# A helical minibinder against an ArsR-type domain

How does a small protein hold on to a surface that mixes oily patches with polar groups? Our target, an HTH arsR-type domain-containing protein from Chloroflexota, poses that problem. Its site is mostly helical, with alanines, valines, leucines, cysteines and a phenylalanine interspersed among glutamines and charged residues. A binder has to cover the nonpolar parts without stranding polar groups away from water.

The target sequence, possibly one domain of the full protein, is: MKRKTIDTVEFAKALADETRQKIMAICCCRELSVNEIVEALDVTQPTVSHHLAILKRAGLVHTERRGKQVLYTLNQESLVDGCCQVAVVFAPEVEVGIRLKE

We start from this 81-residue minibinder: SAKEIRKALFSKEVLEGLLEIVAIVIKNVYGDKSYEAFKDFMTKLLELFENGPGDIDEEELREAIKEFFRKMKELEKEEEQ

Folding the sequences together gives this model.
Amino acid sequence: MKRKTIDTVEFAKALADETRQKIMAICCCRELSVNEIVEALDVTQPTVSHHLAILKRAGLVHTERRGKQVLYTLNQESLVDGCCQVAVVFAPEVEVGIRLKE
Amino acid sequence: SAKEIRKALFSKEVLEGLLEIVAIVIKNVYGDKSYEAFKDFMTKLLELFENGPGDIDEEELREAIKEFFRKMKELEKEEEQ
């Protein structure tokens, strides 16, 4: 049985925001700077930075420094693992630690 | 707790948005067959919430989760061959 240290309630709360979901969706499969996220969502930069900090604390985004910019991407494995931990709350007999990598 | 997680995630709007993101991730990380299995699971979850956030049949939720994990385990076995 494999469990993360992230609290499942905190994980769930990080997902429960429309703006954070929009950020996760556009960062799903590509790397974006804060300015690119601002332009894509038409939301202010302080608002985007605020939500990115929440997502980073929850482990839901990775950052990579590229020159003077920080690029954000969705932490896909953290999202899947956190969702699996939530699933165990409701179905404790399921086998966690899914090995579905290709 | 289960009650707190349910309150946070099982609002219809929050759940639908989350499931769409997870579907994209499942397809990207685990491939097309896993994506199809997740879409079936997603449909069943959204049916459970169709009448709003009232009393959700927790046994149906538990069984839906079990079936999805069973299917994902089947797909993992096929990939190991």

Every structure and binding verdict here comes from prediction, and none has been measured.

In the starting model, the binder's helix 1 lies against the target's Val9, Ala12 and Phe90. Helix 2 runs past the target's Gln21, Cys28 and Gln76, and helix 4 meets its Ala87, Ala91 and Glu93. Each new design is made from the best design so far and compared with it.

## Helix 4 and its neighbors

We begin with F69H, which is predicted to bind worse. The binder's Phe69, on helix 4, rests against the target's Cys84, Ala87, Val94 and Ile98. Histidine gives up that nonpolar cluster for contact with the target's Glu95, including a hydrogen bond to its backbone. The polar bond apparently cannot repay the lost packing, so phenylalanine stays.

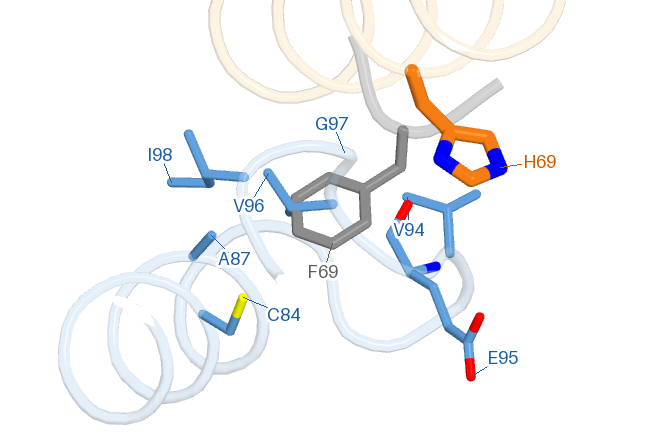
F69H near the target's Cys84, Ala87, Val94, Glu95 and Ile98, with the old side chain gray, the new one orange and target residues blue. Here and below, any dashes link polar atoms that lie close in one sampled model; the discussion ignores those that don't recur across predictions.

L61A with K66D, both on helix 4, is disfavored by the calculation. Leu61 touches the target's Phe90, whereas alanine finds no lasting partner. Lys66 forms a salt bridge with the target's Glu93, which aspartate, itself negative, cannot do. Helix 1 also loses several contacts. Either replacement could be responsible, and neither is kept.

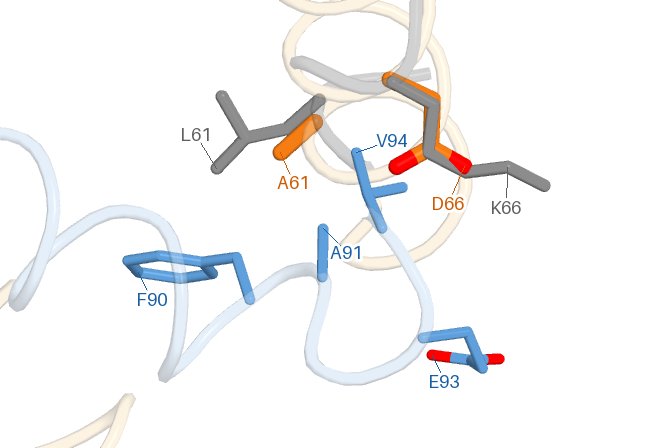
K66D and L61A beside the target's Phe90, Ala91, Glu93 and Val94.

The next design combines A8I and E76Q, and it outperforms in silico. On helix 1, Ala8 reaches only the target's Ala12, while isoleucine extends to Lys13 as well, plausibly covering more nonpolar surface. The binder's residue 76, on helix 4, only grazes the target's Arg99 before and after losing its charge. We cannot divide the credit, and both replacements enter the best design so far.

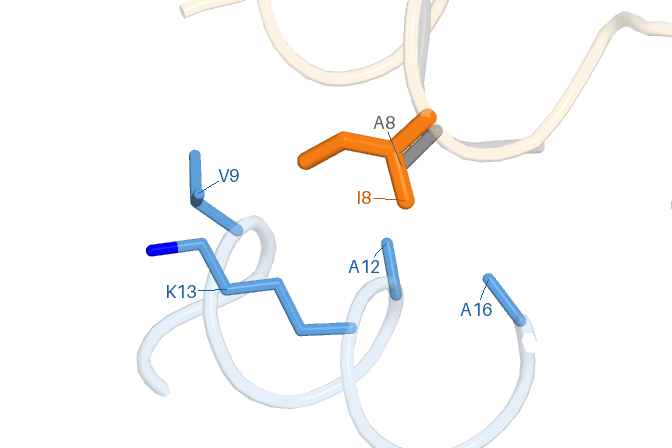
A8I beside the target's Val9, Ala12, Lys13 and Ala16.

Y30L leaves predicted binding about the same. Tyrosine and leucine at this helix 2 position both lean on the target's Leu100, and the binder's Leu18 picks up the target's Cys83. The ring and hydroxyl seem dispensable, but with no advantage to leucine, Tyr30 remains.

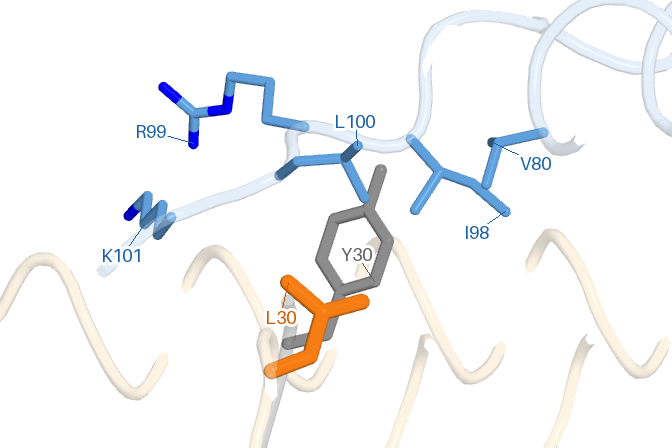
Y30L near the target's Val80, Ile98 and Leu100.

With I65V, the binder is less likely to bind, by the model. Both side chains reach from helix 4 to the target's Ala87 and Ala91, so the contacts alone do not explain the result. Valine is one carbon shorter and may fill the space over those small residues less completely. We keep isoleucine.

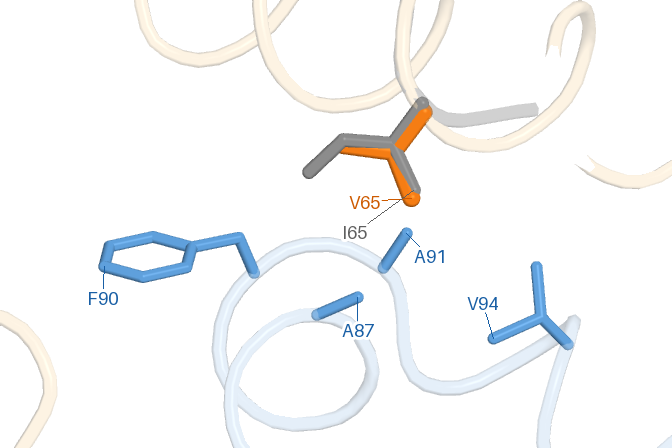
I65V facing the target's Ala87, Phe90, Ala91 and Val94.

S1G together with F69Y underperforms in silico and is dropped. The binder's first residue only brushes the target's Val9 in either form. Tyr69 retains the target's Ala87, Val94 and Ile98 but loses Cys84. A hydroxyl may be unwelcome in this nonpolar cluster, which would agree with the histidine result, although S1G could contribute.

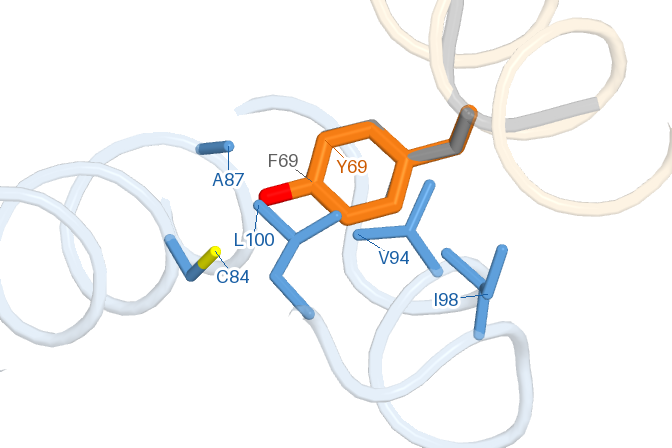
F69Y among the target's Cys84, Ala87, Val94 and Ile98.

Pairing I8A with R62K is predicted to be damaging. Ala8 still touches the target's Ala12 and Lys13, though with less side chain to offer. On helix 4, Lys62 preserves arginine's salt bridge to the target's Glu93 and its contact with Ala91, but no longer packs against Glu93. The binder's Leu9 and Phe10 also lose partners. Both replacements may loosen the fit, and we retain Ile8 and Arg62.

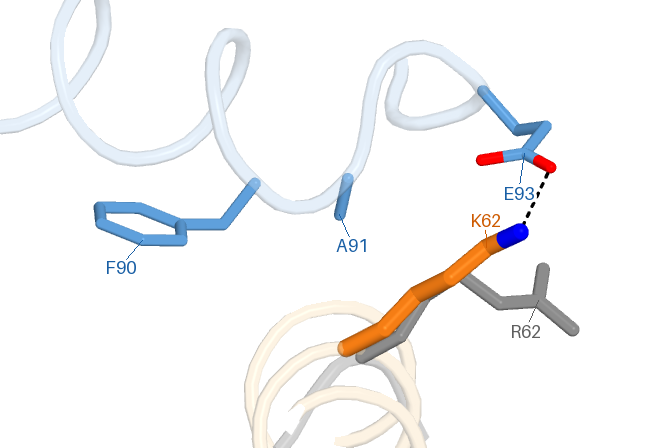
R62K beside the target's Phe90, Ala91 and Glu93.

## Along helix 2

V25R with Y30L is strongly disfavored by the calculation. The binder's Val25 sits against the target's Gln76, and arginine keeps that contact and adds a hydrogen bond. Residue 30 stays on the target's Leu100. Since Y30L alone made little difference, arginine is the likely cause: a long, charged side chain may cost more in this space than its hydrogen bond returns. The pair is discarded.

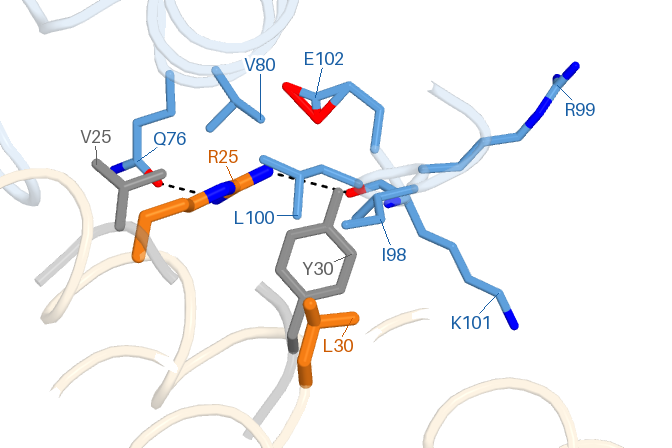
V25R and Y30L near the target's Gln76, Val80, Ile98 and Leu100.

The design carrying V25S and N28P is predicted to bind worse, so it is not kept. Serine touches the target's Gln76 as valine does. The binder's Asn28 skims the target's Cys28, Cys29 and Gln76, and proline skims only the last. Proline lacks the backbone hydrogen a helix uses, and serine is polar and a weak helix former, so either might be at fault.

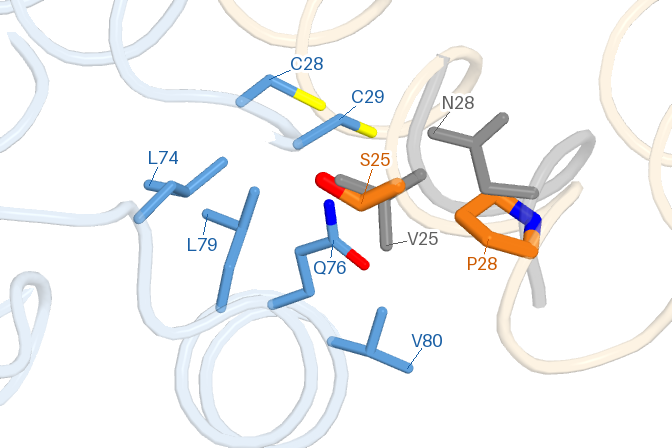
V25S and N28P near the target's Cys28, Cys29, Gln76 and Leu79.

V14F, early in helix 2, also underperforms in silico. The binder's Val14 touches the target's Ala16, and its backbone forms a hydrogen bond with the target's Gln21. Phenylalanine preserves both and reaches the target's Asp17 and Glu18. Those acidic residues are probably poor company for a large nonpolar ring, and valine stays.

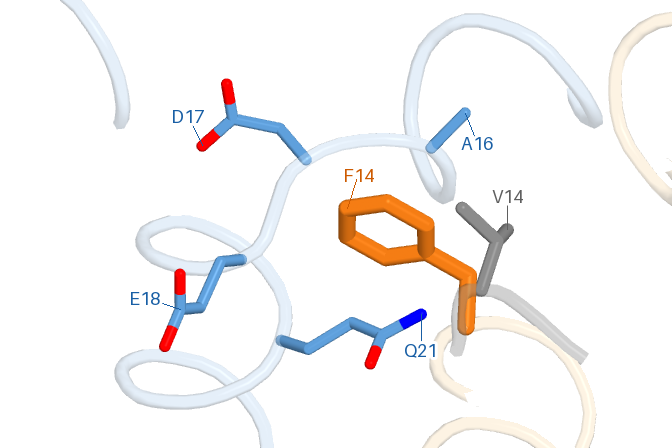
V14F beside the target's Ala16, Asp17, Glu18 and Gln21.

L18S is predicted to be tolerated, with no clear gain or loss. The binder gives up leucine's packing against the target's Leu15, and serine hydrogen-bonds to the target's Gln21 instead. The two interactions may roughly balance. The best design so far keeps Leu18.

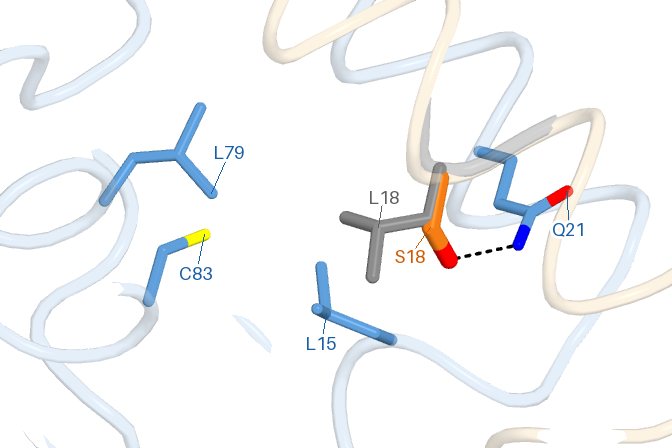
L18S among the target's Leu15, Gln21, Leu79 and Cys83.

## Across the three contacting helices

A design with I8Q, G17D, L18K and R62V is far less likely to bind, by the model. It has no reliable placement on the target, so its contacts cannot be read. Beforehand, the binder's Ile8 covers the target's Ala12 and Lys13, Gly17 lies just at Gln21, Leu18 meets Leu15, and Arg62 pairs with Glu93. New charges on helix 2, a polar residue 8 and the loss of a salt bridge partner are all plausible causes. None of these replacements is carried forward.

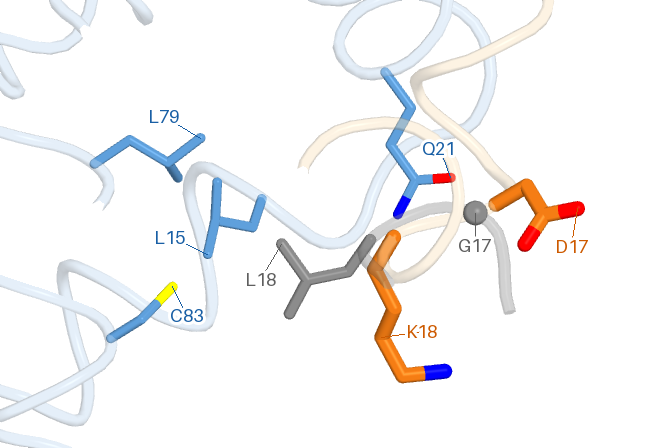
L18K and G17D, laid onto the earlier design's pose, near the target's Leu15, Gln21, Leu79 and Cys83.

The combination of I5L, V29L, L45V and L61I is favored by the calculation. On helix 1, Leu5 keeps isoleucine's partners, the target's Thr8, Val9, Val89 and Phe90. On helix 2, Leu29 settles against the target's Gln76, which valine hardly reaches, and the binder's Asn28 gains a hydrogen bond to that glutamine. Residue 45, on helix 3, stays clear of the target, and Ile61 loses leucine's contact with Phe90. A closer fit around the glutamine is a reasonable explanation, though no replacement is isolated. All four join the best design so far.

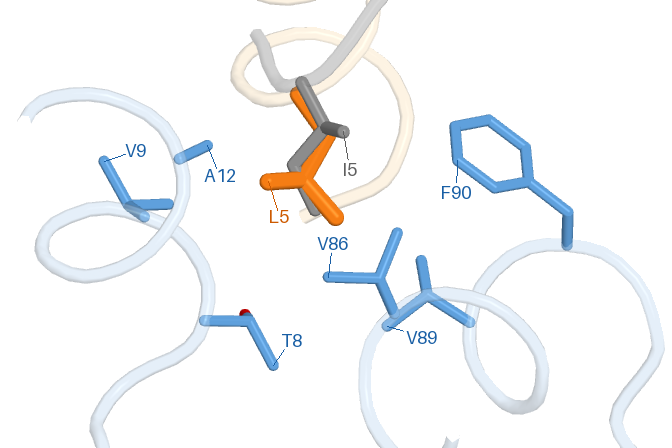
I5L among the target's Thr8, Val9, Val89 and Phe90.

V25H with Q76E is predicted to be severely damaging. Where Val25 touches only the target's Gln76, histidine also meets Cys28, Leu74 and Leu79. Yet the binder's hydrogen bonds from Val14 and Asn28 disappear, suggesting that the ring pushes helix 2 out of position. The binder's own residue 76, glutamate again, keeps only a glancing contact with the target's Arg99 and may share the blame. We keep neither.

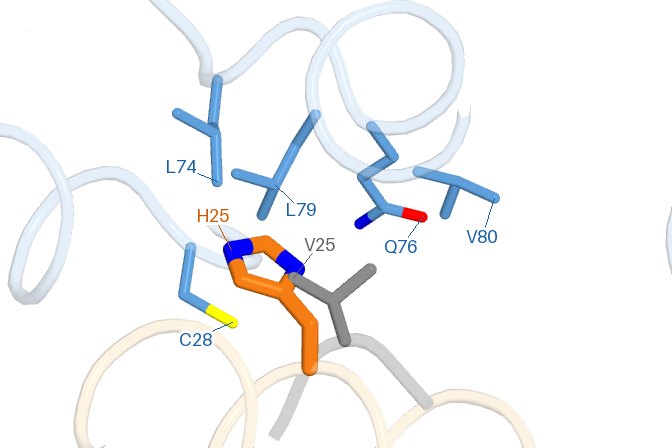
V25H among the target's Cys28, Leu74, Gln76 and Leu79.

E4F plus R62T is disfavored by the calculation and set aside. The binder's residue 4, on helix 1, touches the target's Val9 as either glutamate or phenylalanine. Thr62 stays on the target's Ala91 and hydrogen-bonds to the backbone of Phe90, but the salt bridge to Glu93 is gone. Losing that pairing may matter, although E4F prevents a clean attribution.

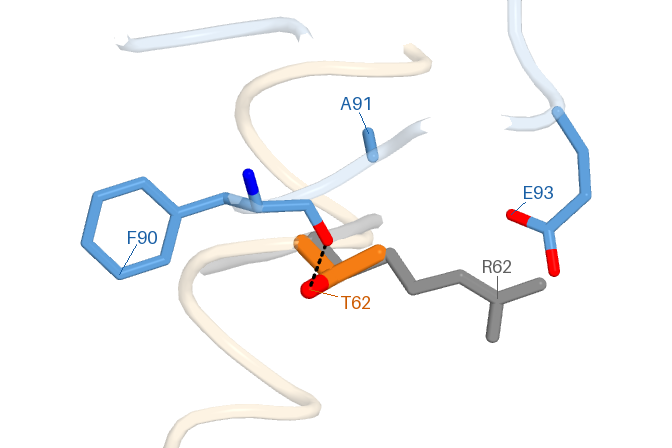
R62T beside the target's Phe90, Ala91 and Glu93.

## The end of helix 4 and the face of helix 2

For E80A, the calculation shows no real preference. Neither glutamate nor alanine at this far end of helix 4 holds a contact with the target, which probably explains the indifference. The binder's Tyr30 slips off the target's Leu100 without evident cost. Glu80 stays.

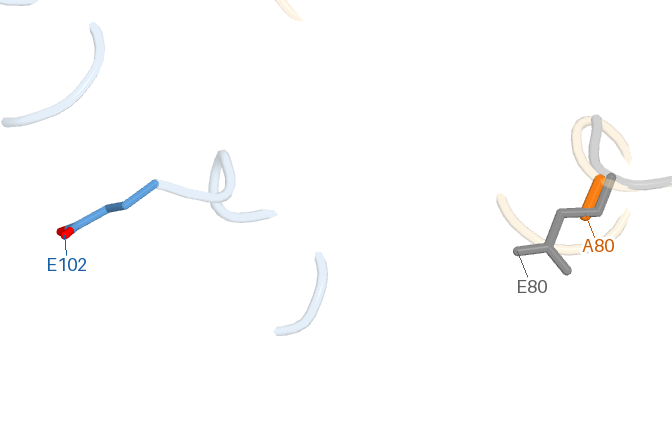
E80A with the target's Glu102.

V25A is predicted to be advantageous. Alanine still touches the target's Gln76, and the binder's Ile26 and Leu29 now both reach the target's Val80. A smaller side chain seems to let helix 2 sit closer, consistent with the results for bulky arginine and histidine. Serine is small too, but it is polar and came with a proline. Ala25 becomes part of the best design so far.

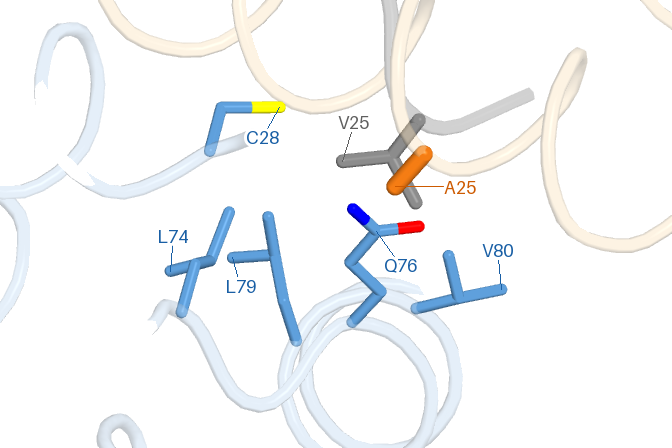
V25A among the target's Cys28, Leu74, Gln76, Leu79 and Val80.

Y30L with K66V performs about equally in silico. Leu30 rests on the target's Leu100, whereas tyrosine now only grazes Val80. Val66 keeps lysine's packing against the target's Glu93 and Val94 but forfeits the salt bridge. The binder's Arg62 packs against Glu93 here, which may make up for the loss. Neither replacement is adopted.

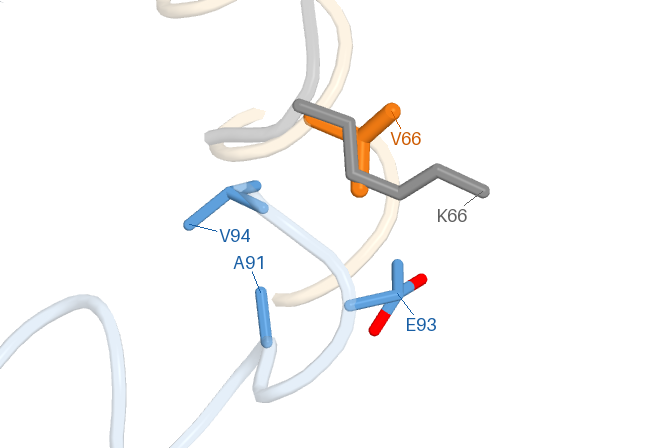
K66V beside the target's Ala91, Glu93 and Val94.

With V14T and Y30L, predicted binding is essentially unchanged. Threonine, close to valine in shape, preserves the contact with the target's Ala16 and the backbone hydrogen bond to Gln21. Leu30 touches the target's Ile98, while the binder's Ile26 loses Val80. Size seems to matter more than polarity at position 14, and the best design so far stands.

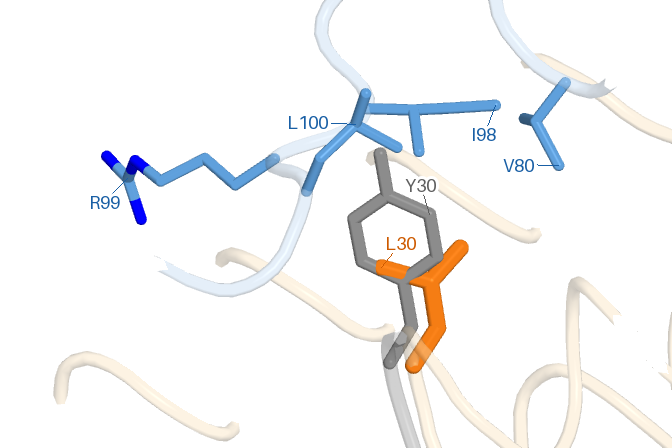
Y30L near the target's Val80, Ile98 and Leu100.

## What the target wants

The best design overall is the one completed by V25A, which also carries I5L, A8I, V29L, L45V, L61I and E76Q. It is predicted to bind far better than the start, and its interface is modelled with confidence.

Its sequence is: SAKELRKILFSKEVLEGLLEIVAIAIKNLYGDKSYEAFKDFMTKVLELFENGPGDIDEEEIREAIKEFFRKMKELQKEEEQ

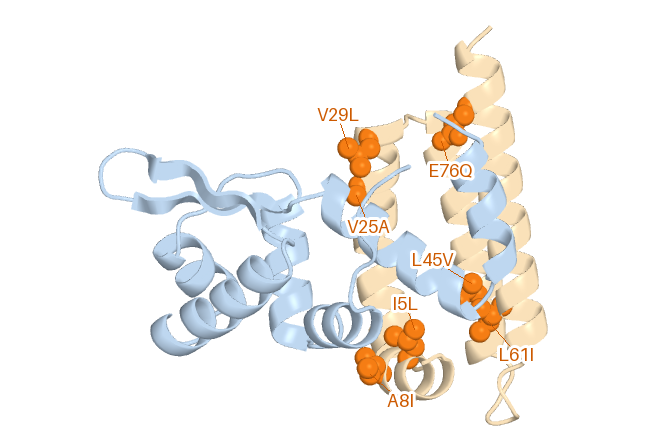
The final complex, with the target pale blue, the binder pale orange and side chains that differ from the start as orange spheres.

The predictions favor well-fitted nonpolar side chains on three helices. On the binder's helix 4, that means phenylalanine at 69 for the cluster around the target's Ala87, Val94 and Ile98, and isoleucine at 65 over Ala87 and Ala91. Arg62 is worth keeping opposite the target's Glu93, since every design that replaces it fares worse, though always alongside other replacements. On helix 1, the favored designs place Leu5 by the target's Val9 and Phe90, and Ile8 over Ala12 and Lys13.

On helix 2, the predictions favor alanine at 25, with Ile26 and Leu29 reaching the target's Val80 and Asn28 hydrogen-bonded to its Gln76. Position 14 suits a compact residue such as valine or threonine. There is latitude for serine at 18, leucine at 30, valine at 66 and alanine at 80.

The calculations argue against bulk at binder positions 14 and 25, a polar ring at 69 and a shorter side chain at 65. On this target, extra contacts or a new hydrogen bond do not by themselves improve predicted binding: the side chain also has to suit the size and polarity of the space it enters.